Recognition of a Pseudomonas AlpA regulator by a helical minibinder

A surface that mixes positive charge, nonpolar patches and exposed backbone poses a problem for any partner: each polar group that it buries gives up contact with water and needs compensation. The AlpA family phage regulatory protein from Pseudomonas presents such a site, with arginine, lysine, alanine and tyrosine on a helix beside a loop containing arginine and glycine.

Target sequence: MNASDWDLSRYDPAATLIRINQVMALTGIGRATVYKLMNQSESGFPQAVKLTNSNARGAPVAWVLAEVLNWNRARIATRNEVAA

The starting minibinder has 63 residues and no reliably predicted placement on the target.

Starting sequence: MKTLEELVDIAVDAIYKIAEPIFEQVDESGLGDDDELEQAEQEIFELIGEFKNELKEIVKELQ

Structure prediction before any mutation:
Amino acid sequence: MNASDWDLSRYDPAATLIRINQVMALTGIGRATVYKLMNQSESGFPQAVKLTNSNARGAPVAWVLAEVLNWNRARIATRNEVAA
Amino acid sequence: MKTLEELVDIAVDAIYKIAEPIFEQVDESGLGDDDELEQAEQEIFELIGEFKNELKEIVKELQ
Repeated sequence: MNASDWDLSRYDPAATLIRINQVMALTGIGRATVYKLMNQSESGFPQAVKLTNSNARGAPVAWVLAEVLNWNRARIATRNEVAA
Repeated sequence: MKTLEELVDIAVDAIYKIAEPIFEQVDESGLGDDDELEQAEQEIFELIGEFKNELKEIVKELQ
């Protein structure tokens, strides 16, 4: 198994952490929108997890892959809703 | 009719929209390395979130 053969489908999504660039690629939304959705509690967008013990602003964070994929599924499910 | 908390959410959403050109220019400019740019953008977004939380606490006490 080579590093170039790695893909996300081969890992347990509930235990796989991904960074902002992977979140953007998987959801198709921009960096600002990812953070905006995280701060909108009603959006249901997954919260980031801290990768270090630092509470400093800007400390590295990641997202749980399964949660991002579940959000995508929920968005796909809503495309058939006409009016709510 | 909007609650005070809903008005805070509207104000914060407007801040994200006003800030978007900053992030677009940073992404296009090649300033610093990728880690420095990512950290700076993350710091800005975290500041906006802290501002939202503080505003919500203040308006909650007005009830």

All structures and outcomes here are model predictions, and none comes from an experiment. Each candidate is built from the incumbent, the best design so far, and compared with it. Substitutions are always in the binder.

1. D27→E ranks better than the start and becomes the incumbent. The binder now takes a defined position, with E27 on its first helix forming a salt bridge to target R31. The charge is unchanged, so the benefit probably comes from the reach of an extra methylene group.

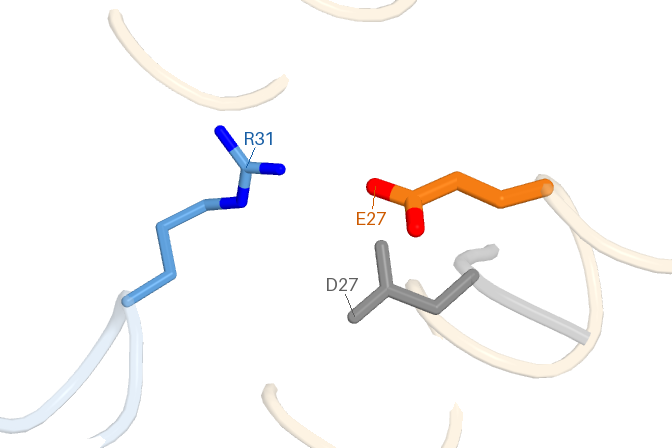
D27→E beside target R31, with the old side chain gray, the new one orange and the target residue blue. Throughout, dashed lines are the polar contacts of just the one model drawn; only those that persist from model to model count as bonds in the text.

2. E50→H scores below the incumbent. E50, on the binder's second helix, pairs with target R57, whereas the histidine variant cannot be placed reliably. Histidine is shorter and mostly neutral, which likely makes it a poor replacement for a carboxylate facing arginine.

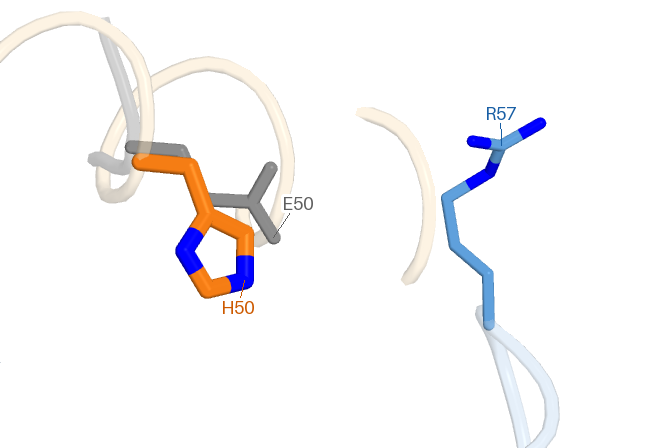
E50→H beside target R57.

3. D13→L is predicted to diminish binding. It removes a salt bridge between the first helix and target K36, and the arrangement of the complex becomes uncertain. Leucine favors helices, but that apparently does not repay the lost charge pairing.

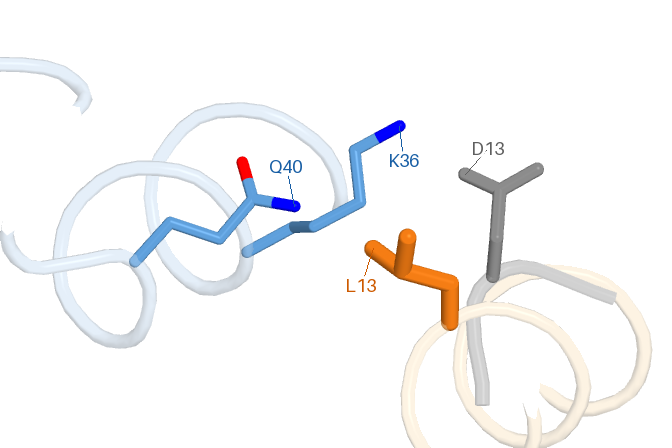
D13→L with target K36 and Q40.

4. Y16→W/Q39→Y ranks worse. In the incumbent, Y16 lies against target A32, Y35 and K36, while Q39 on the second helix meets target G58. With larger aromatic side chains at both positions, no dependable complex emerges. Crowding is plausible, though either substitution could be responsible.

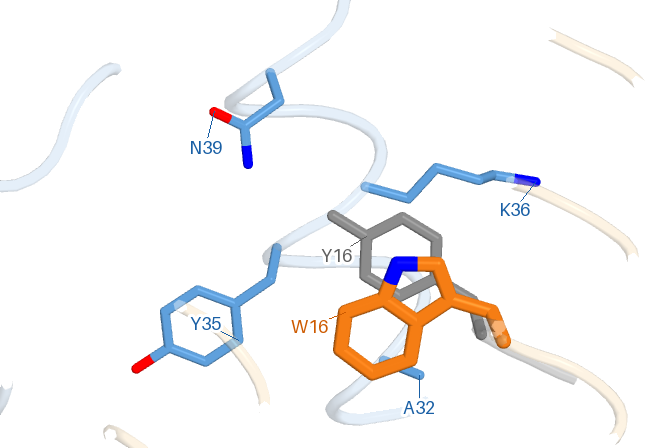
Y16→W, laid onto the incumbent's pose, with target A32, Y35, K36 and N39.

5. E27→K/E43→Q/F45→E is far inferior by the score, and its placement is unresolved. Lysine reverses the charge that paired with target R31, and glutamine neutralizes a residue lying against target R57 and G58. Glutamate replaces a second-helix ring that covered target R31, A32 and Y35. Electrostatic attraction and nonpolar packing may both suffer.

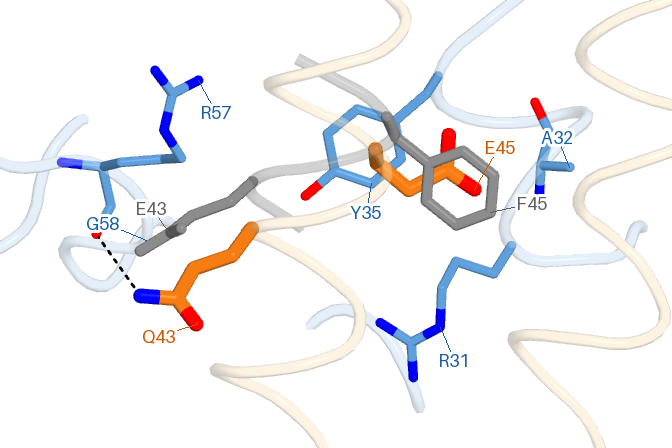
F45→E and E43→Q with target R31, A32, Y35, R57 and G58.

6. V26→I/E46→I scores below the incumbent. Binder V26 has no persistent target contact, but E46 rests on target R57 and hydrogen-bonds to the backbone of target G58. The candidate has no well-defined binding mode. Isoleucine branches close to the backbone and may fit awkwardly at either helical position.

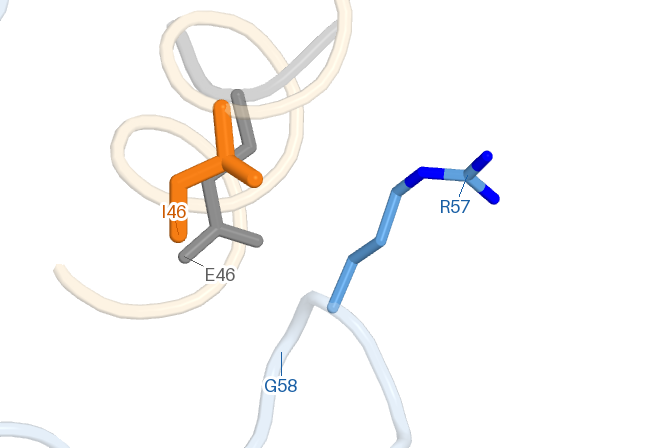
E46→I with target R57 and G58.

7. Y16→T/E43→R/F45→M ranks worse, again without a trustworthy placement. The binder loses both aromatic rings that lay against target A32 and Y35, and acquires a positive charge at a position facing target R57. Reduced packing and repulsion are reasonable explanations that this combination cannot separate.

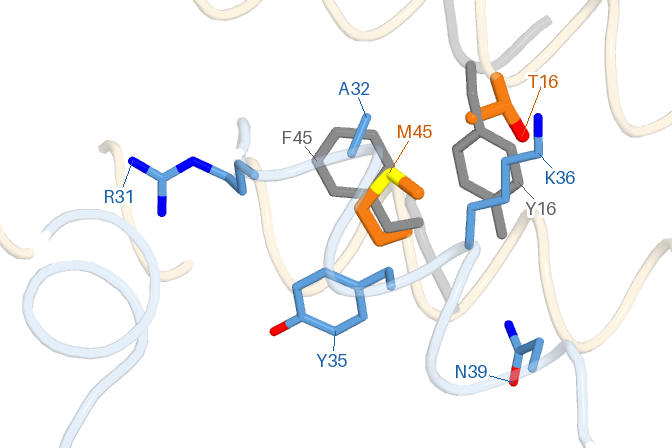
F45→M and Y16→T with target R31, A32, Y35, K36 and N39.

8. E41→S/E46→L scores far above the incumbent, and both substitutions are carried forward. On the second helix, S41 gives up a salt bridge and only grazes target R31. L46 loses the hydrogen bond to target G58 but lies against target Y35 as well as R57, whose ring and aliphatic stem suit a nonpolar partner. Elsewhere, binder Q42 gains a hydrogen bond to the backbone of target R57, while binder N53 and the G49 backbone bond to target N39. Binder Y16 leaves target Y35, and binder Q42 leaves target G58. The pair seems to seat the second helix better, although neither substitution can take sole credit.

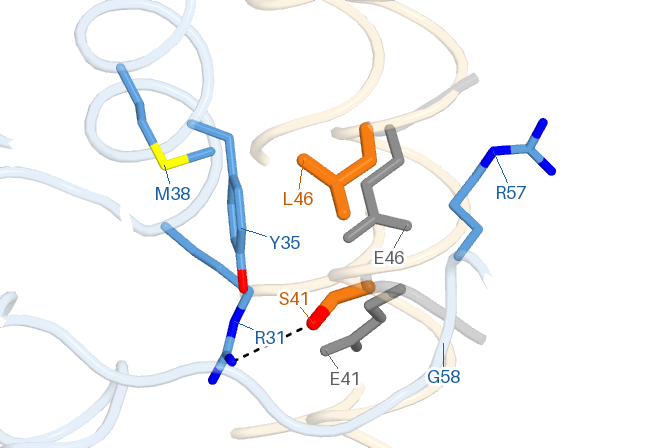
E46→L and E41→S with target R31, Y35, M38, R57 and G58.

9. E20→D/Q39→E/S41→E is inferior by the score. Binder D20 still meets target A32, E39 still meets target G58, and E41 recovers its salt bridge to target R31, while binder E43 loses contact with target G58. These modest shifts do not clearly explain the decline, but they show that an added salt bridge need not mean a better design.

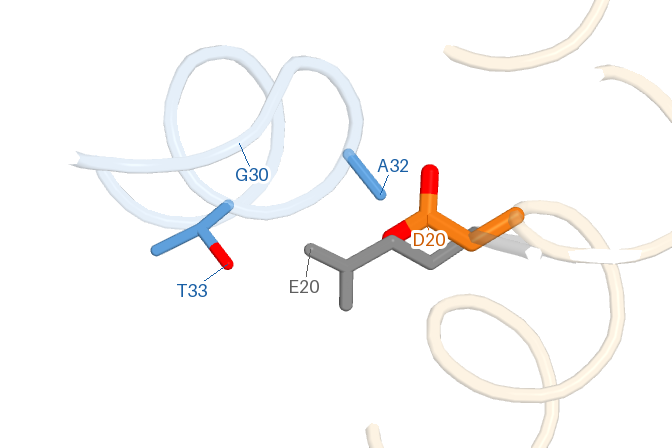
E20→D with target G30, A32 and T33.

10. Y16→D/N53→H is predicted to diminish binding greatly. Binder Y16 had rested against target K36, and N53, on the second helix, had hydrogen-bonded to target N39. Aspartate could in principle pair with the lysine, yet the candidate finds no reliable position. Losing the ring, the amide or both may be the cause.

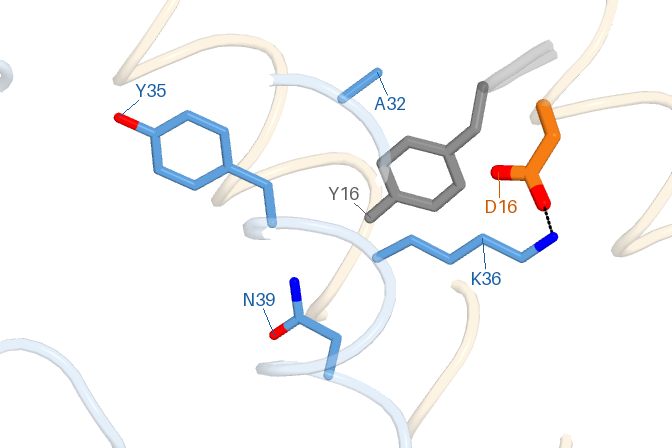
Y16→D with target A32, Y35, K36 and N39.

11. F45→V/G49→Q ranks far worse. Valine retains contact with target Y35 but no longer reaches R31 or A32. Q49 touches target N39 without the backbone hydrogen bond that glycine made. Binder Y16 and E20 gain contacts, but Q42 loses its bond to target R57, E43 leaves target G58, and L46 leaves target Y35. Shrinking one side chain while enlarging another a turn away probably disturbs the fit of the second helix.

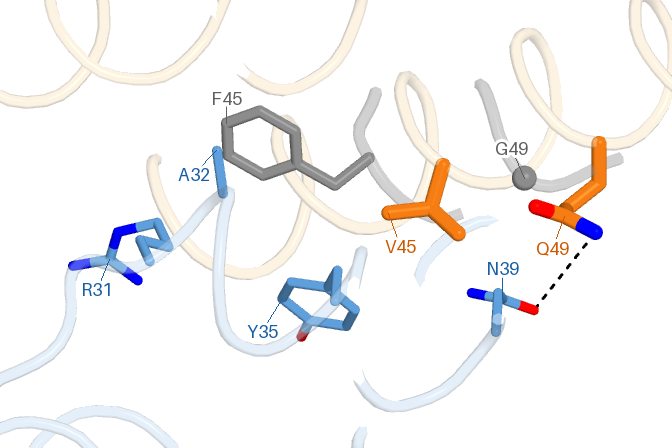
F45→V and G49→Q with target R31, A32, Y35 and N39.

12. A14→E/G32→V/L37→F is predicted to boost binding, and this candidate becomes the incumbent. Binder positions 14, in the first helix, and 32, in the loop, make no lasting target contact before or after. F37 lies against target R31 as leucine did, and binder E20 gains contact with target G30. An aromatic face can suit arginine, but indirect effects of the other substitutions may also contribute.

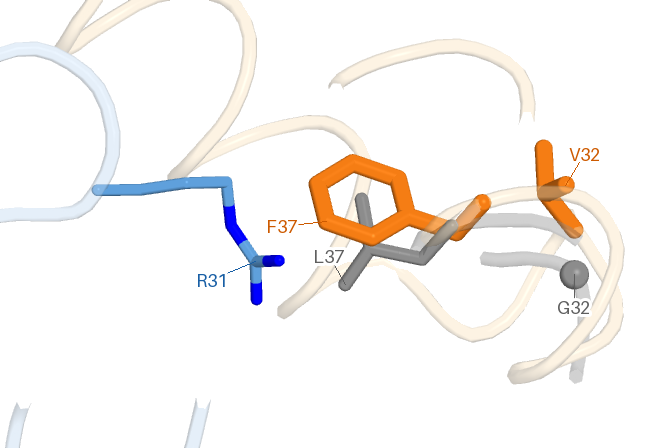
L37→F and G32→V, shown with target R31.

13. E50→D scores about level with the incumbent and is not adopted. Either acid forms a salt bridge with target R57. The flexible arginine presumably accommodates the shorter side chain, suggesting that charge matters more than length here.

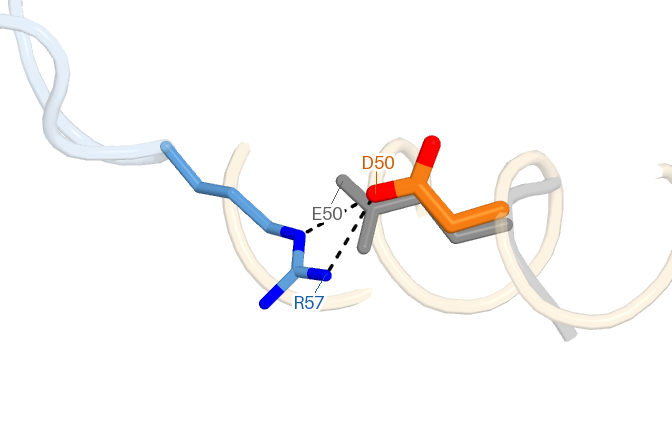
E50→D beside target R57.

14. Y16→K/E20→Q/E43→Q scores far below the incumbent and leaves the docking uncertain. Lysine replaces the ring beside target K36, inviting repulsion. Binder E20, on the first helix, had accepted hydrogen bonds from the backbone of target R31 and A32, at the start of a helix, where a carboxylate is generally a better partner than an amide. The acid beside target R57 also disappears. Every substitution makes the binder more positive, a likely liability at this basic site.

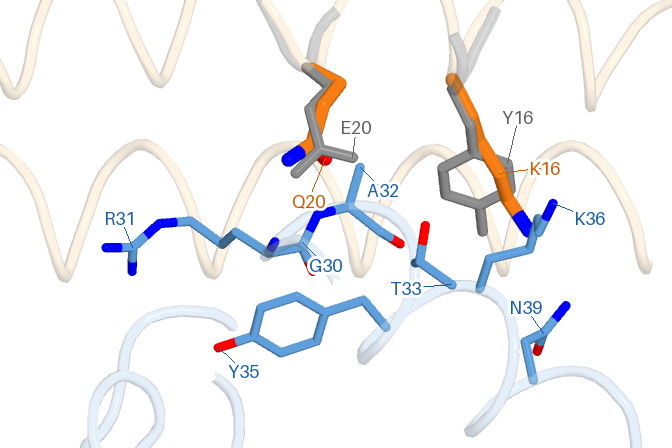
E20→Q and Y16→K, laid onto the incumbent's pose, with target residues including G30, R31, A32 and K36.

15. D13→E/E20→Y/E27→R ranks far worse. E13 forms a salt bridge with target K36, which D13 only brushes in the incumbent. However, Y20 loses the backbone hydrogen bonds and scarcely reaches target A32, and R27 puts a positive charge near target R31 in place of a salt bridge. These costs appear to outweigh the new pairing.

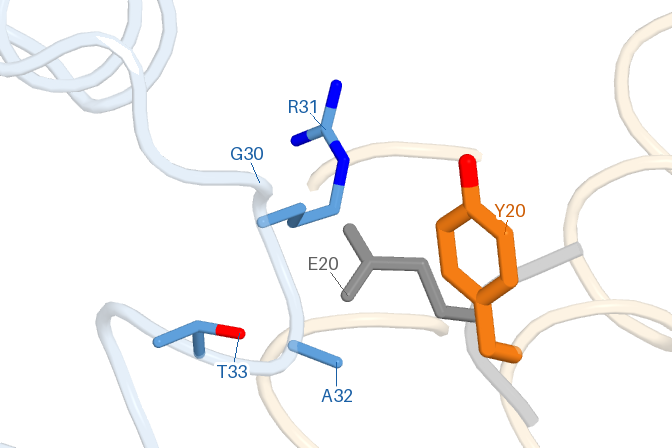
E20→Y with target G30, R31, A32 and T33.

16. Q42→T/F45→M/L47→E is far inferior by the score. Binder Q42 had lain against target Y35 and V61 and bonded to the backbone of target R57 and A59; the shorter threonine keeps only the V61 contact. M45 loses target R31. E47 turns a packing contact with target R57 into a salt bridge, but binder L46 and E50 both lose that arginine. Binder Y16 gains contact with target Y35, and Y16 and K52 bond to target N39 as the binder's G49 lets go. The new contacts seem a poor exchange for the original fit.

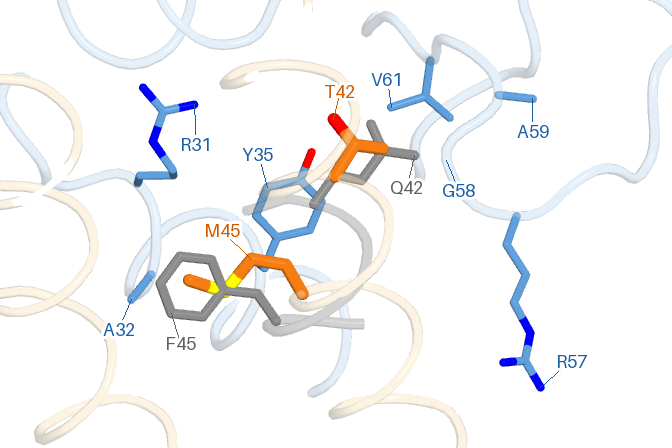
Q42→T and F45→M with target R31, A32, Y35, R57, G58, A59 and V61.

17. Q42→D/E43→Q is predicted to diminish binding sharply. D42 forms a salt bridge with target R19 and a hydrogen bond to target Y35, but abandons the loop backbone. Q43 keeps target G58 and loses R57, as do binder L46 and E50 in the case of R57. Binder N53 also releases target N39, while binder Y16, S41 and K52 gain contacts. A loosened hold on the target loop is the likely cost.

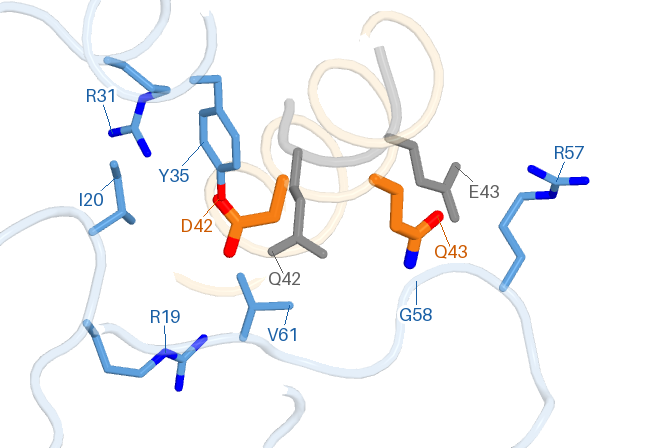
Q42→D and E43→Q with target residues including R19, Y35, R57, G58 and V61.

18. Q42→M ranks worse. Methionine is close to glutamine in size and fits against target Y35, G58 and V61, but the hydrogen bonds to the backbone of target R57 and A59 vanish. Because this substitution stands alone, it gives the clearest indication that the amide contributes more than bulk.

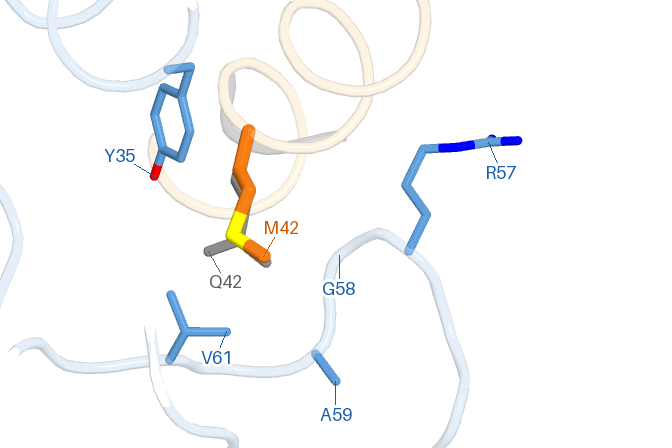
Q42→M with target Y35, R57, G58, A59 and V61.

The best design is candidate 12, which carries A14→E/D27→E/G32→V/L37→F/E41→S/E46→L. It ranks far better than the start, and its interface is predicted with confidence.

Final sequence: MKTLEELVDIAVDEIYKIAEPIFEQVEESGLVDDDEFEQASQEIFLLIGEFKNELKEIVKELQ

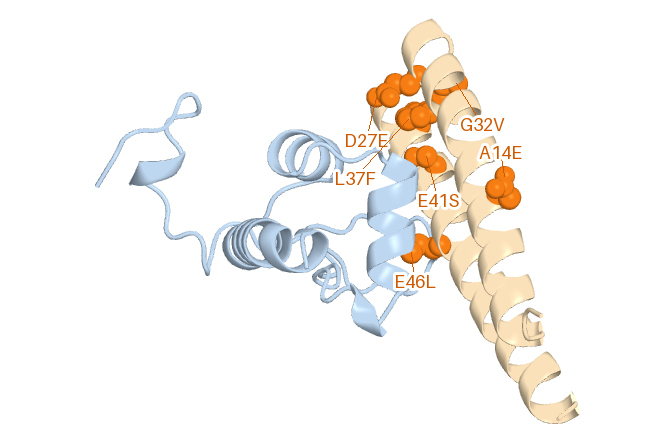
The final complex, with the target pale blue, the binder pale orange and side chains that differ from the start as orange spheres.

The predictions favor a binder with a nonpolar center on its second helix: an aromatic F45 across target R31, A32 and Y35, and L46 against target Y35 and R57. Binder F37 and Y16 add rings beside target R31 and K36, respectively. Most of these preferences come from combined substitutions, so their individual weights are uncertain.

Around that center, the predictions favor well-placed polar groups. Binder Q42 offers an amide to the target loop backbone, E20 caps the start of a target helix, and N53 and the backbone of the small G49 meet target N39. Binder position 27 does better with glutamate than aspartate opposite target R31, whereas position 50 accepts either acid opposite target R57. The changes to avoid, by the same predictions, are positive charges facing the target's basic residues, loss of the ring at position 45, and new salt bridges or packing gained at the expense of the backbone hydrogen bonds made by binder E20 and Q42.